# Antibody Fv variants against a bacterial ankyrin

Target, ankyrin from Gammaproteobacteria: MTDKNEQGIANFAALKTAIVNGEEKLIKELLSKQPMQELEKGYLLDLAKMNDNRDIIKLIEDIPEQK

Starting Fv, with heavy (HC) and light (LC) chains each numbered sequentially: VH: QVQLQQSGPRLVRPSQTLSLTCAISGDSVSGGLVFWSWIRQSPSRGLEWLGRTFGKKTWRNDYAVSVKSRITVNPDTSRNQFTLQLNSVTPEDTALYYCARLYFLLDAPFGAYFDYWGQGTLVTVSS VL: QSALTQPASVSGSPGQSITISCTGTSSNIGYINTVNWYQQHPDKAPKVLLYEVSKRPSGVSSRFSGSKSGNTASLTISGLQAEDQADYHCSSYASGSHFVFGGGTKLTVL

Modelled complex:
Amino acid sequence: MTDKNEQGIANFAALKTAIVNGEEKLIKELLSKQPMQELEKGYLLDLAKMNDNRDIIKLIEDIPEQK
Amino acid sequence: QVQLQQSGPRLVRPSQTLSLTCAISGDSVSGGLVFWSWIRQSPSRGLEWLGRTFGKKTWRNDYAVSVKSRITVNPDTSRNQFTLQLNSVTPEDTALYYCARLYFLLDAPFGAYFDYWGQGTLVTVSS
Amino acid sequence: QSALTQPASVSGSPGQSITISCTGTSSNIGYINTVNWYQQHPDKAPKVLLYEVSKRPSGVSSRFSGSKSGNTASLTISGLQAEDQADYHCSSYASGSHFVFGGGTKLTVL
């Protein structure tokens, strides 16, 4: 399993921007199949809820969590 | 500049409802990328996050587990303010209550902090 | 009890450096860089000093610096001044979209 590397950090920053800009298609591409740590998911979910985009909120809520 | 001005009673009897108001100037309660929060402070427990409200059209709330059964935080867009109601208070709810704005910095990976605070309201719960 | 552990008090003399610790868990401080520090003078609301462990908002003196190792974050105040006498609080973003705070540290400048 790949640890917290430079690619993972770059993807998280890209996810933040895509969520704020409402770019649902890009979010789907960036999410790939990686499960996400609970705290990271919570942060992204807060951003999605602030923009009040139901489809994007659903996308983030559905991310599997890794403990 | 953003300012948060608190109001509400300073003495509340046990079993009653504590109600505080936080009026906002220099920003809109529906302005986005912020959470409108209530935090209290006591000597024995320090700073304690109580809950928040946020939204533009659909308003959402999150509450601390310790008070979730008794707390309500509501926006009031017409008066550009938000409120705290804490039901069934006991002397353990005696504290200095703050409203605060949590702001998200998009150009930082995890940048979020409480950047504006109200002046504080010392609420005493006593008979 | 506080989710984050801070010493109850620390003291120092003008010109010295002091460090305040904030210890959490691998699920918060040890996991990602969400630690903030707030300064609170008597009868005043807290004011943010640092965010994301070590970043200073505009207007905060470079005498305030921060670091993290494992589950422990540290606030260092160099060139201690009388005006630094205050309470200092750490906080971290926590699961469930909450913020948790340390119990606070009272700094006395002797």

All structures and binding effects here are computed, and none is measured.

## 1. HC Phe104→Tyr

In the presence of HC Phe104→Tyr, predicted binding appears enhanced. In CDR-H3, phenylalanine rests against target Tyr43, Asp46, Leu47 and Met50. Tyrosine keeps all but the Met50 contact and adds a hydrogen bond to Asp46. Pairing a hydroxyl with that carboxylate while retaining the ring probably explains the gain. This variant becomes the parent sequence.

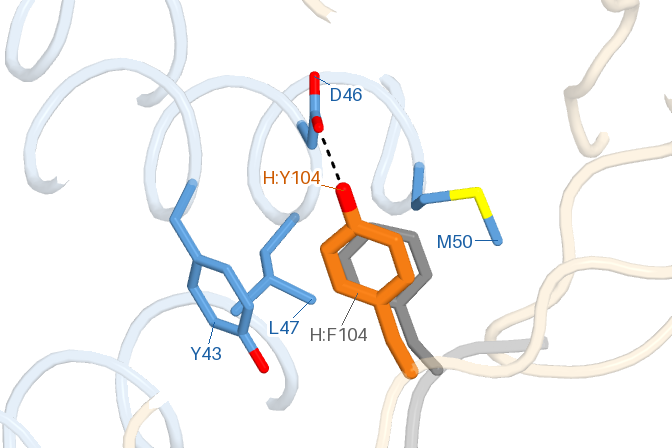
HC Phe104→Tyr, with the old side chain gray, the new one orange, and target Tyr43, Asp46, Leu47 and Met50 blue. Throughout, dashed lines are the polar contacts of just the one model drawn; some don't hold up in repeat predictions, and the text doesn't count them.

## 2. HC Pro109→Ile / LC Ser97→Tyr

Under HC Pro109→Ile / LC Ser97→Tyr, modelled affinity hardly moves. Isoleucine in CDR-H3 preserves the backbone hydrogen bond to target Lys16 and reaches target Ile9. In CDR-L3, tyrosine trades serine's hydrogen bond to target Asp46 for contact with Gly42. Gains and losses may cancel, and the parent sequence stands.

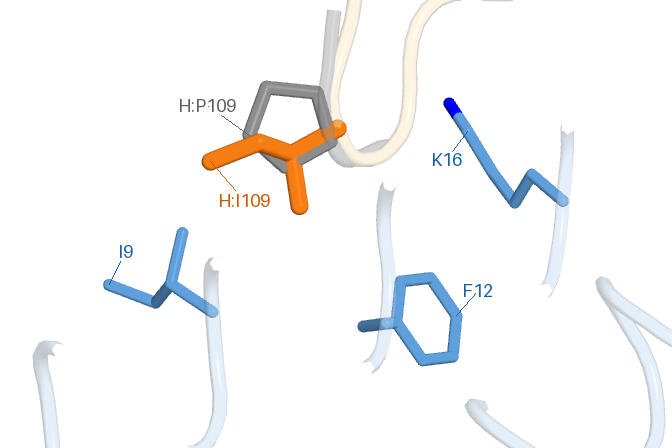
HC Pro109→Ile beside target Ile9, Phe12 and Lys16.

## 3. HC Leu106→Asp / LC Ile32→Ser

HC Leu106→Asp / LC Ile32→Ser, against the target: a predicted regression from the parent sequence. The CDR-H3 leucine covers target Val20, and the CDR-L1 isoleucine covers target Leu39. Polar replacements would suit these hydrophobic spots poorly, but the variant cannot be placed reliably, so its contacts are unknown. Neither substitution is kept.

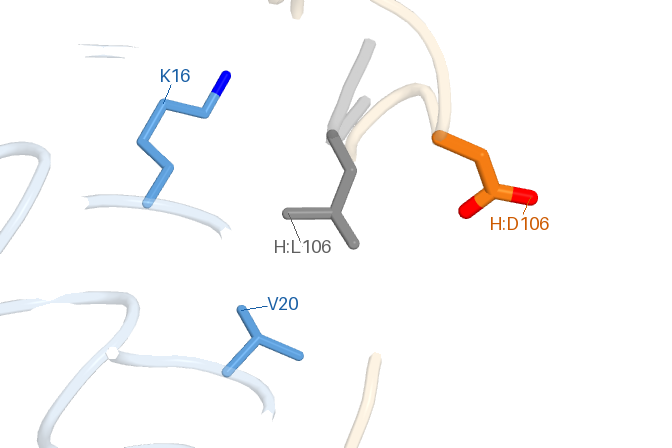
HC Leu106→Asp, overlaid on the earlier design's pose, with target Lys16 and Val20.

## 4. LC Tyr93→Trp / LC Ala94→Phe

The LC Tyr93→Trp / LC Ala94→Phe substitutions spare predicted affinity. In CDR-L3, tyrosine lies against target Leu39, Gly42 and Tyr43, hydrogen bonding to Asp46 and the Gly42 backbone. Tryptophan retains only the Tyr43 contact, and phenylalanine finds no stable partner. The contacts do not explain why this costs so little. The parent sequence stays.

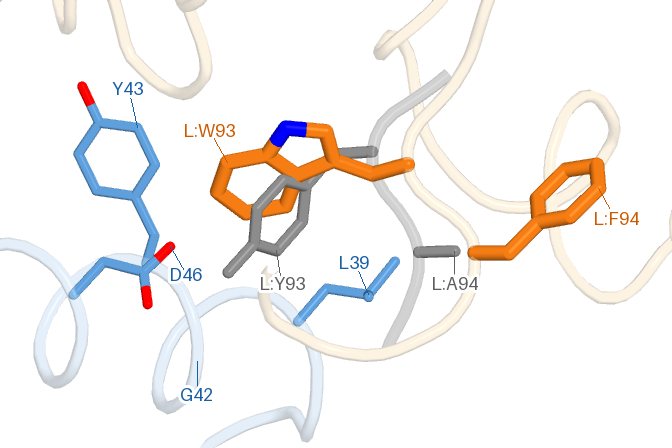
LC Tyr93→Trp / LC Ala94→Phe with target Leu39, Gly42, Tyr43 and Asp46.

## 5. HC Gly111→Asp

With HC Gly111→Asp present, computed binding appears diminished. This CDR-H3 position keeps its backbone hydrogen bond to target Tyr43, but HC Pro109 loses its bond to target Lys16, and CDR-L3 loses packing against target Glu38 and Gly42. Added bulk or charge may displace the surrounding loops. Glycine stays.

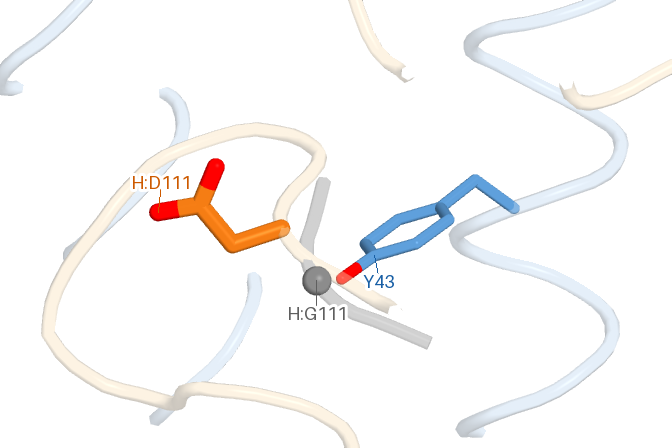
HC Gly111→Asp beside target Tyr43.

## 6. HC Leu105→Tyr

Under HC Leu105→Tyr, predicted affinity holds about level. The CDR-H3 leucine bonds to target Lys16 through its backbone, whereas tyrosine only grazes target Tyr43. Neither side chain seems to supply much packing. The substitution is not carried forward.

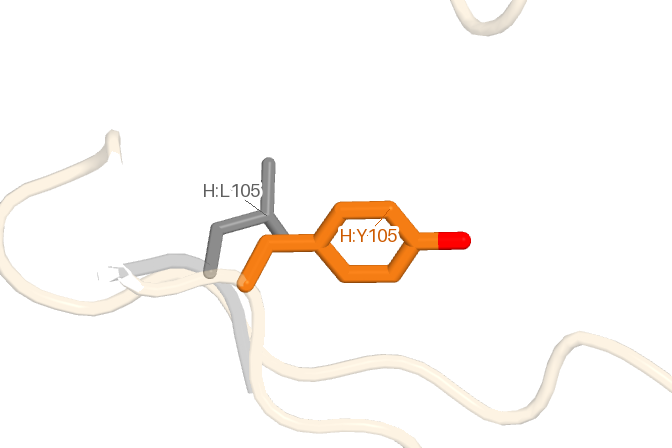
HC Leu105→Tyr, with no target residue near enough to draw.

## 7. HC Gly111→Asn

HC Gly111→Asn, against the target: a computed step down from the parent sequence. The backbone hydrogen bond to target Tyr43 gives way to a marginal contact. Since neutral asparagine and charged aspartate both do worse, this position probably needs glycine's small size or backbone freedom. Glycine is retained.

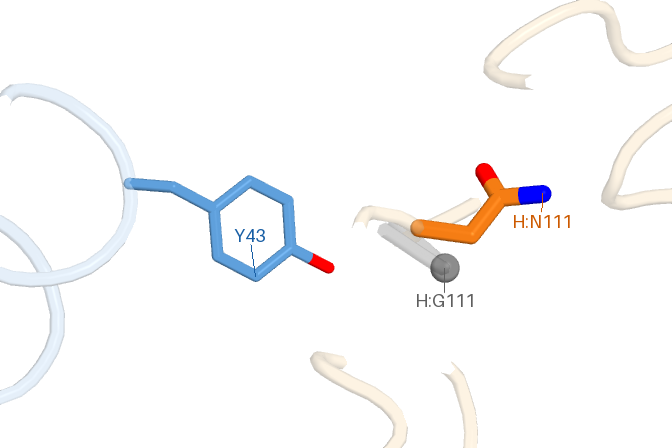
HC Gly111→Asn beside target Tyr43.

## 8. HC Phe35→Pro / LC Tyr93→Val

The HC Phe35→Pro / LC Tyr93→Val pair compromises predicted affinity. Proline in CDR-H1 still meets target Met50 but no longer Asp46. Valine gives up tyrosine's packing and hydrogen bonds, merely brushing target Leu39. Losing either ring could be responsible, and proline may also distort its loop. Both substitutions are dropped.

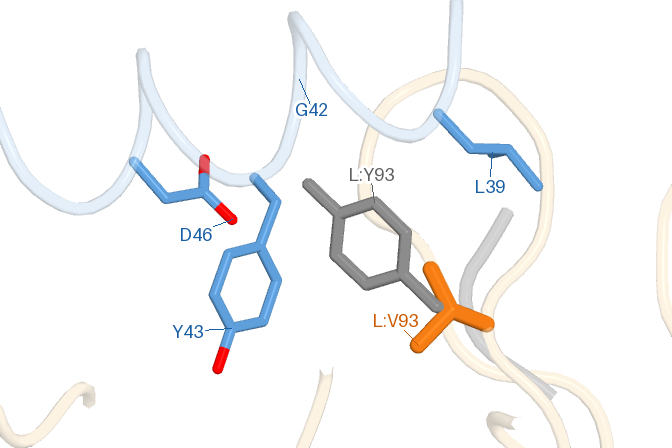
LC Tyr93→Val with target Leu39, Gly42, Tyr43 and Asp46.

## 9. HC Lys57→Arg / LC Tyr93→Phe

In the presence of HC Lys57→Arg / LC Tyr93→Phe, modelled binding appears unaffected. Arginine in CDR-H2 remains peripheral, near target Asn51 and Asp52. Phenylalanine loses tyrosine's hydrogen bonds but still covers target Leu39, Gly42 and Tyr43, suggesting that the ring matters more than the hydroxyl here. The parent sequence stands.

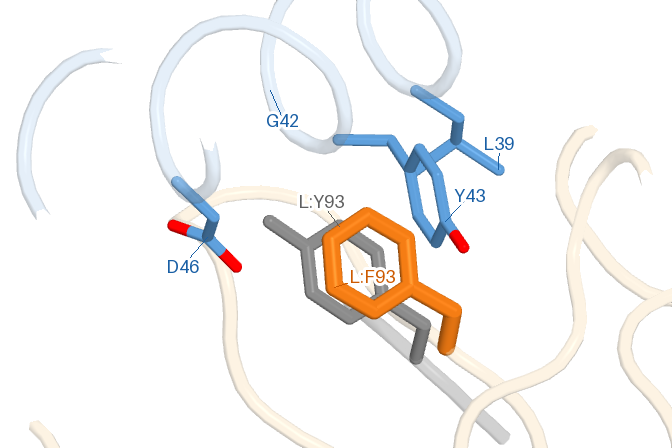
LC Tyr93→Phe with target Leu39, Gly42, Tyr43 and Asp46.

## 10. HC Phe54→Lys / HC Arg60→Tyr

Under HC Phe54→Lys / HC Arg60→Tyr, predicted affinity moves sharply upward. Both sit in CDR-H2. Lysine keeps phenylalanine's contact with target Met50 but leaves Lys49. Tyrosine replaces arginine's salt bridge to target Asp52 with a hydrogen bond, and extends its packing from Lys49 to Asp52 and Ile57.

Nearby, HC Phe35 now meets target Lys49, and the HC Lys57 backbone gains a hydrogen bond to target Asp52 as HC Thr58 loses one. The loop plausibly fits better, although neither substitution can be credited alone. Both enter the parent sequence.

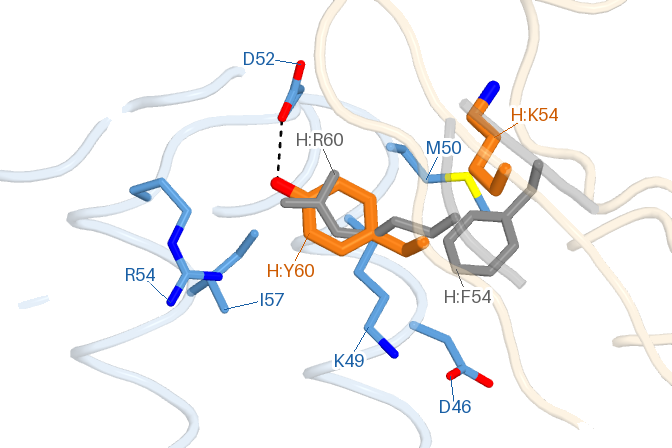
HC Phe54→Lys / HC Arg60→Tyr with target Asp46, Lys49, Met50, Asp52, Arg54 and Ile57.

## 11. HC Lys54→Tyr

HC Lys54→Tyr, against the target: a large predicted regression. Tyrosine contacts target Lys49 instead of Met50. HC Phe35 loses its contact with that lysine, and HC Tyr60 no longer lies against target Asp52. A ring here may compete with its neighbours' packing, which hints that removing HC Phe54 contributes to variant 10. Lysine stays.

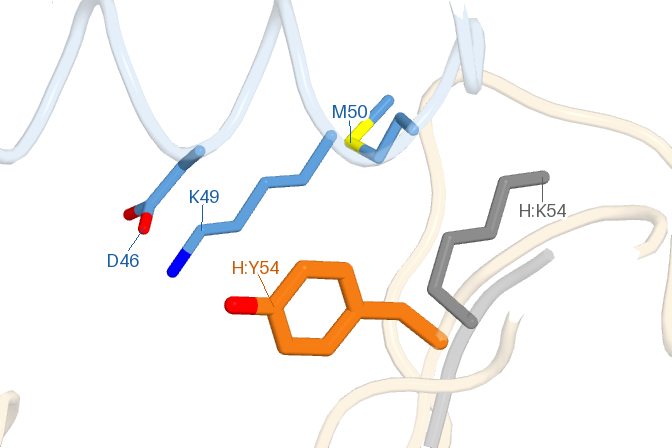
HC Lys54→Tyr with target Asp46, Lys49 and Met50.

## 12. HC Val34→Tyr / HC Phe110→Tyr

The HC Val34→Tyr / HC Phe110→Tyr substitutions weaken computed affinity. Either CDR-H1 residue only skims target Met50. In CDR-H3, the new tyrosine hydrogen bonds to target Glu40 and keeps Phe12, but loses Tyr43. The loop's backbone bonds to target Lys16 and Tyr43 also shift or vanish. The hydroxyl may pull the ring out of place, though its effect is not isolated. Neither is kept.

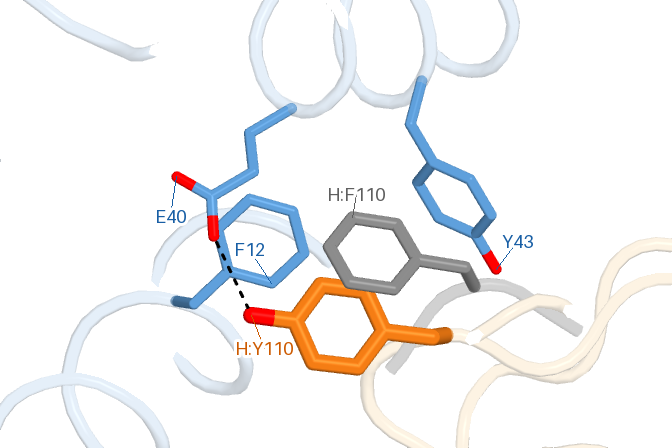
HC Phe110→Tyr with target Phe12, Glu40 and Tyr43.

## 13. HC Leu33→Met / LC Ser27→Leu

With HC Leu33→Met / LC Ser27→Leu present, predicted binding appears unchanged. Methionine in CDR-H1 covers target Val20 and Met50 as leucine does, consistent with their similar size and hydrophobicity. The CDR-L1 position remains at the fringe of target Leu39. The parent sequence is retained.

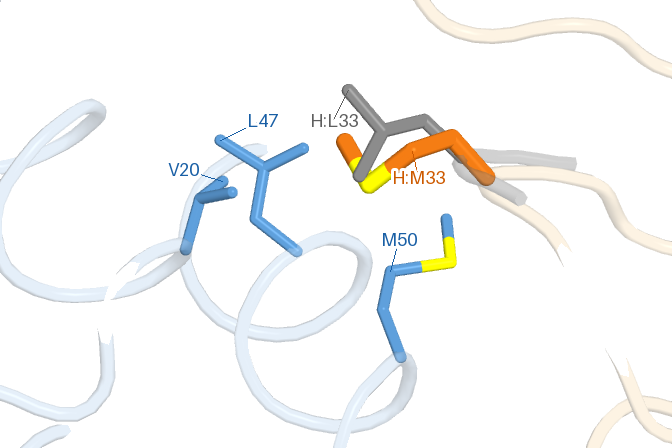
HC Leu33→Met with target Val20, Leu47 and Met50.

## 14. HC Leu105→Asp / LC Tyr31→Gly

Under HC Leu105→Asp / LC Tyr31→Gly, modelled affinity moves upward. Direct contacts do not explain this: aspartate loses the backbone bond that leucine now makes to target Tyr43, and glycine in CDR-L1 gives up most contact with target Leu39. However, LC Tyr93 gains packing against target Gly42 and Asp46, so the smaller residues may let it settle closer. Both substitutions join the parent sequence.

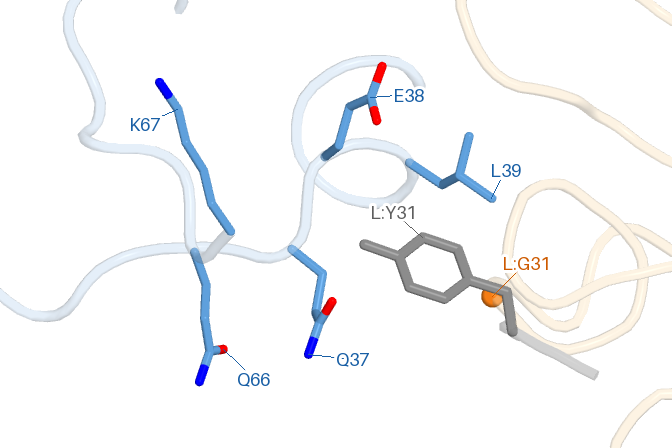
LC Tyr31→Gly with target Gln37, Glu38, Leu39, Gln66 and Lys67.

## 15. HC Phe35→Ile / LC Ser95→Arg

HC Phe35→Ile / LC Ser95→Arg, against the target: a predicted decline from the parent sequence. Isoleucine holds target Asp46 and Met50 but misses Lys49, which also loses its salt bridge to framework HC Asp62. In CDR-L3, arginine touches target Glu38 without serine's hydrogen bond. Either change could account for the decline, and neither is kept.

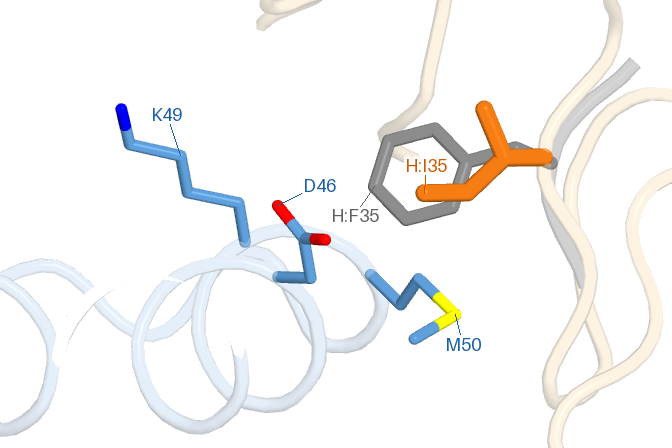
HC Phe35→Ile with target Asp46, Lys49 and Met50.

## 16. LC Ser27→Tyr / LC Ser97→Arg

The LC Ser27→Tyr / LC Ser97→Arg pair leaves expected affinity about the same. Tyrosine remains peripheral. Where serine hardly reaches target Asp46, arginine forms a salt bridge and runs along Gly42, Leu45 and Lys49. It also brings positive charge beside target Lys49, whose bridge to HC Asp62 disappears, perhaps offsetting the gain. The parent sequence stays.

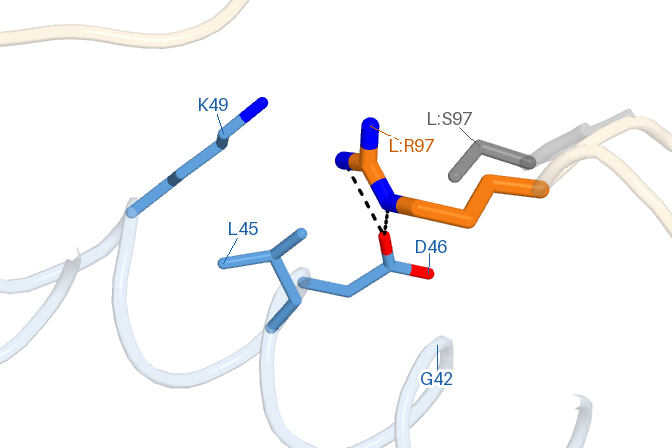
LC Ser97→Arg with target Gly42, Leu45, Asp46 and Lys49.

## 17. HC Phe35→Trp / LC Ser95→Lys

In the presence of HC Phe35→Trp / LC Ser95→Lys, predicted binding appears unaffected. Tryptophan keeps target Asp46 and Lys49, loses Met50 and hydrogen bonds to the Asp46 backbone. Lysine replaces serine's hydrogen bond to target Glu38 with a salt bridge, while HC Asp62 loses its bridge to target Lys49. These exchanges seem to balance, and neither substitution is adopted.

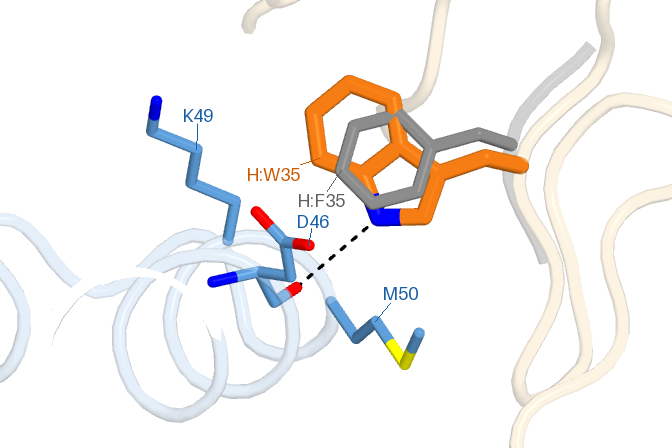
HC Phe35→Trp with target Asp46, Lys49 and Met50.

## What the predictions favor

Variant 14 is the best design, with a confidently modelled interface and predicted binding far better than the start. It carries HC Phe54→Lys / HC Arg60→Tyr / HC Phe104→Tyr / HC Leu105→Asp / LC Tyr31→Gly.

Its sequence: VH: QVQLQQSGPRLVRPSQTLSLTCAISGDSVSGGLVFWSWIRQSPSRGLEWLGRTKGKKTWYNDYAVSVKSRITVNPDTSRNQFTLQLNSVTPEDTALYYCARLYYDLDAPFGAYFDYWGQGTLVTVSS VL: QSALTQPASVSGSPGQSITISCTGTSSNIGGINTVNWYQQHPDKAPKVLLYEVSKRPSGVSSRFSGSKSGNTASLTISGLQAEDQADYHCSSYASGSHFVFGGGTKLTVL

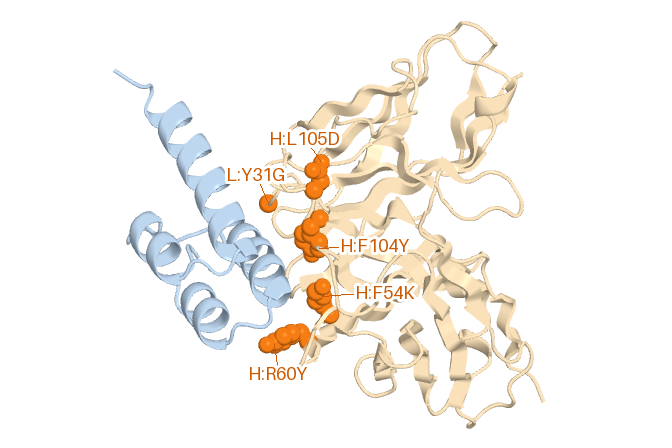
The final complex, with the target pale blue, the binder pale orange and side chains that differ from the start as orange spheres.

The predictions favor aromatic side chains along the target's helical face from Leu39 to Met50. HC 104 prefers tyrosine, whose hydroxyl can pair with target Asp46. HC 35 and LC 93 tolerate other rings, while the variants that remove them do worse. Around target Met50 and Asp52, the favored combination is HC Lys54 with HC Tyr60.

Hydrophobic HC Leu33, HC Leu106 and LC Ile32 cover target Val20 and Leu39, and HC Phe110 meets target Phe12 and Tyr43. The CDR-H3 backbone holds target Lys16 and Tyr43, with glycine preferred at HC 111. Bulk appears unnecessary at HC 105 and LC 31, where aspartate and glycine together do better.

The clearest things to avoid are tyrosine at HC 54 and aspartate or asparagine at HC 111. Paired substitutions also caution against making the hydrophobic contacts polar or adding a hydroxyl at HC 110. An extra hydrogen bond or salt bridge is no assurance of better predicted binding when existing contacts are lost alongside it.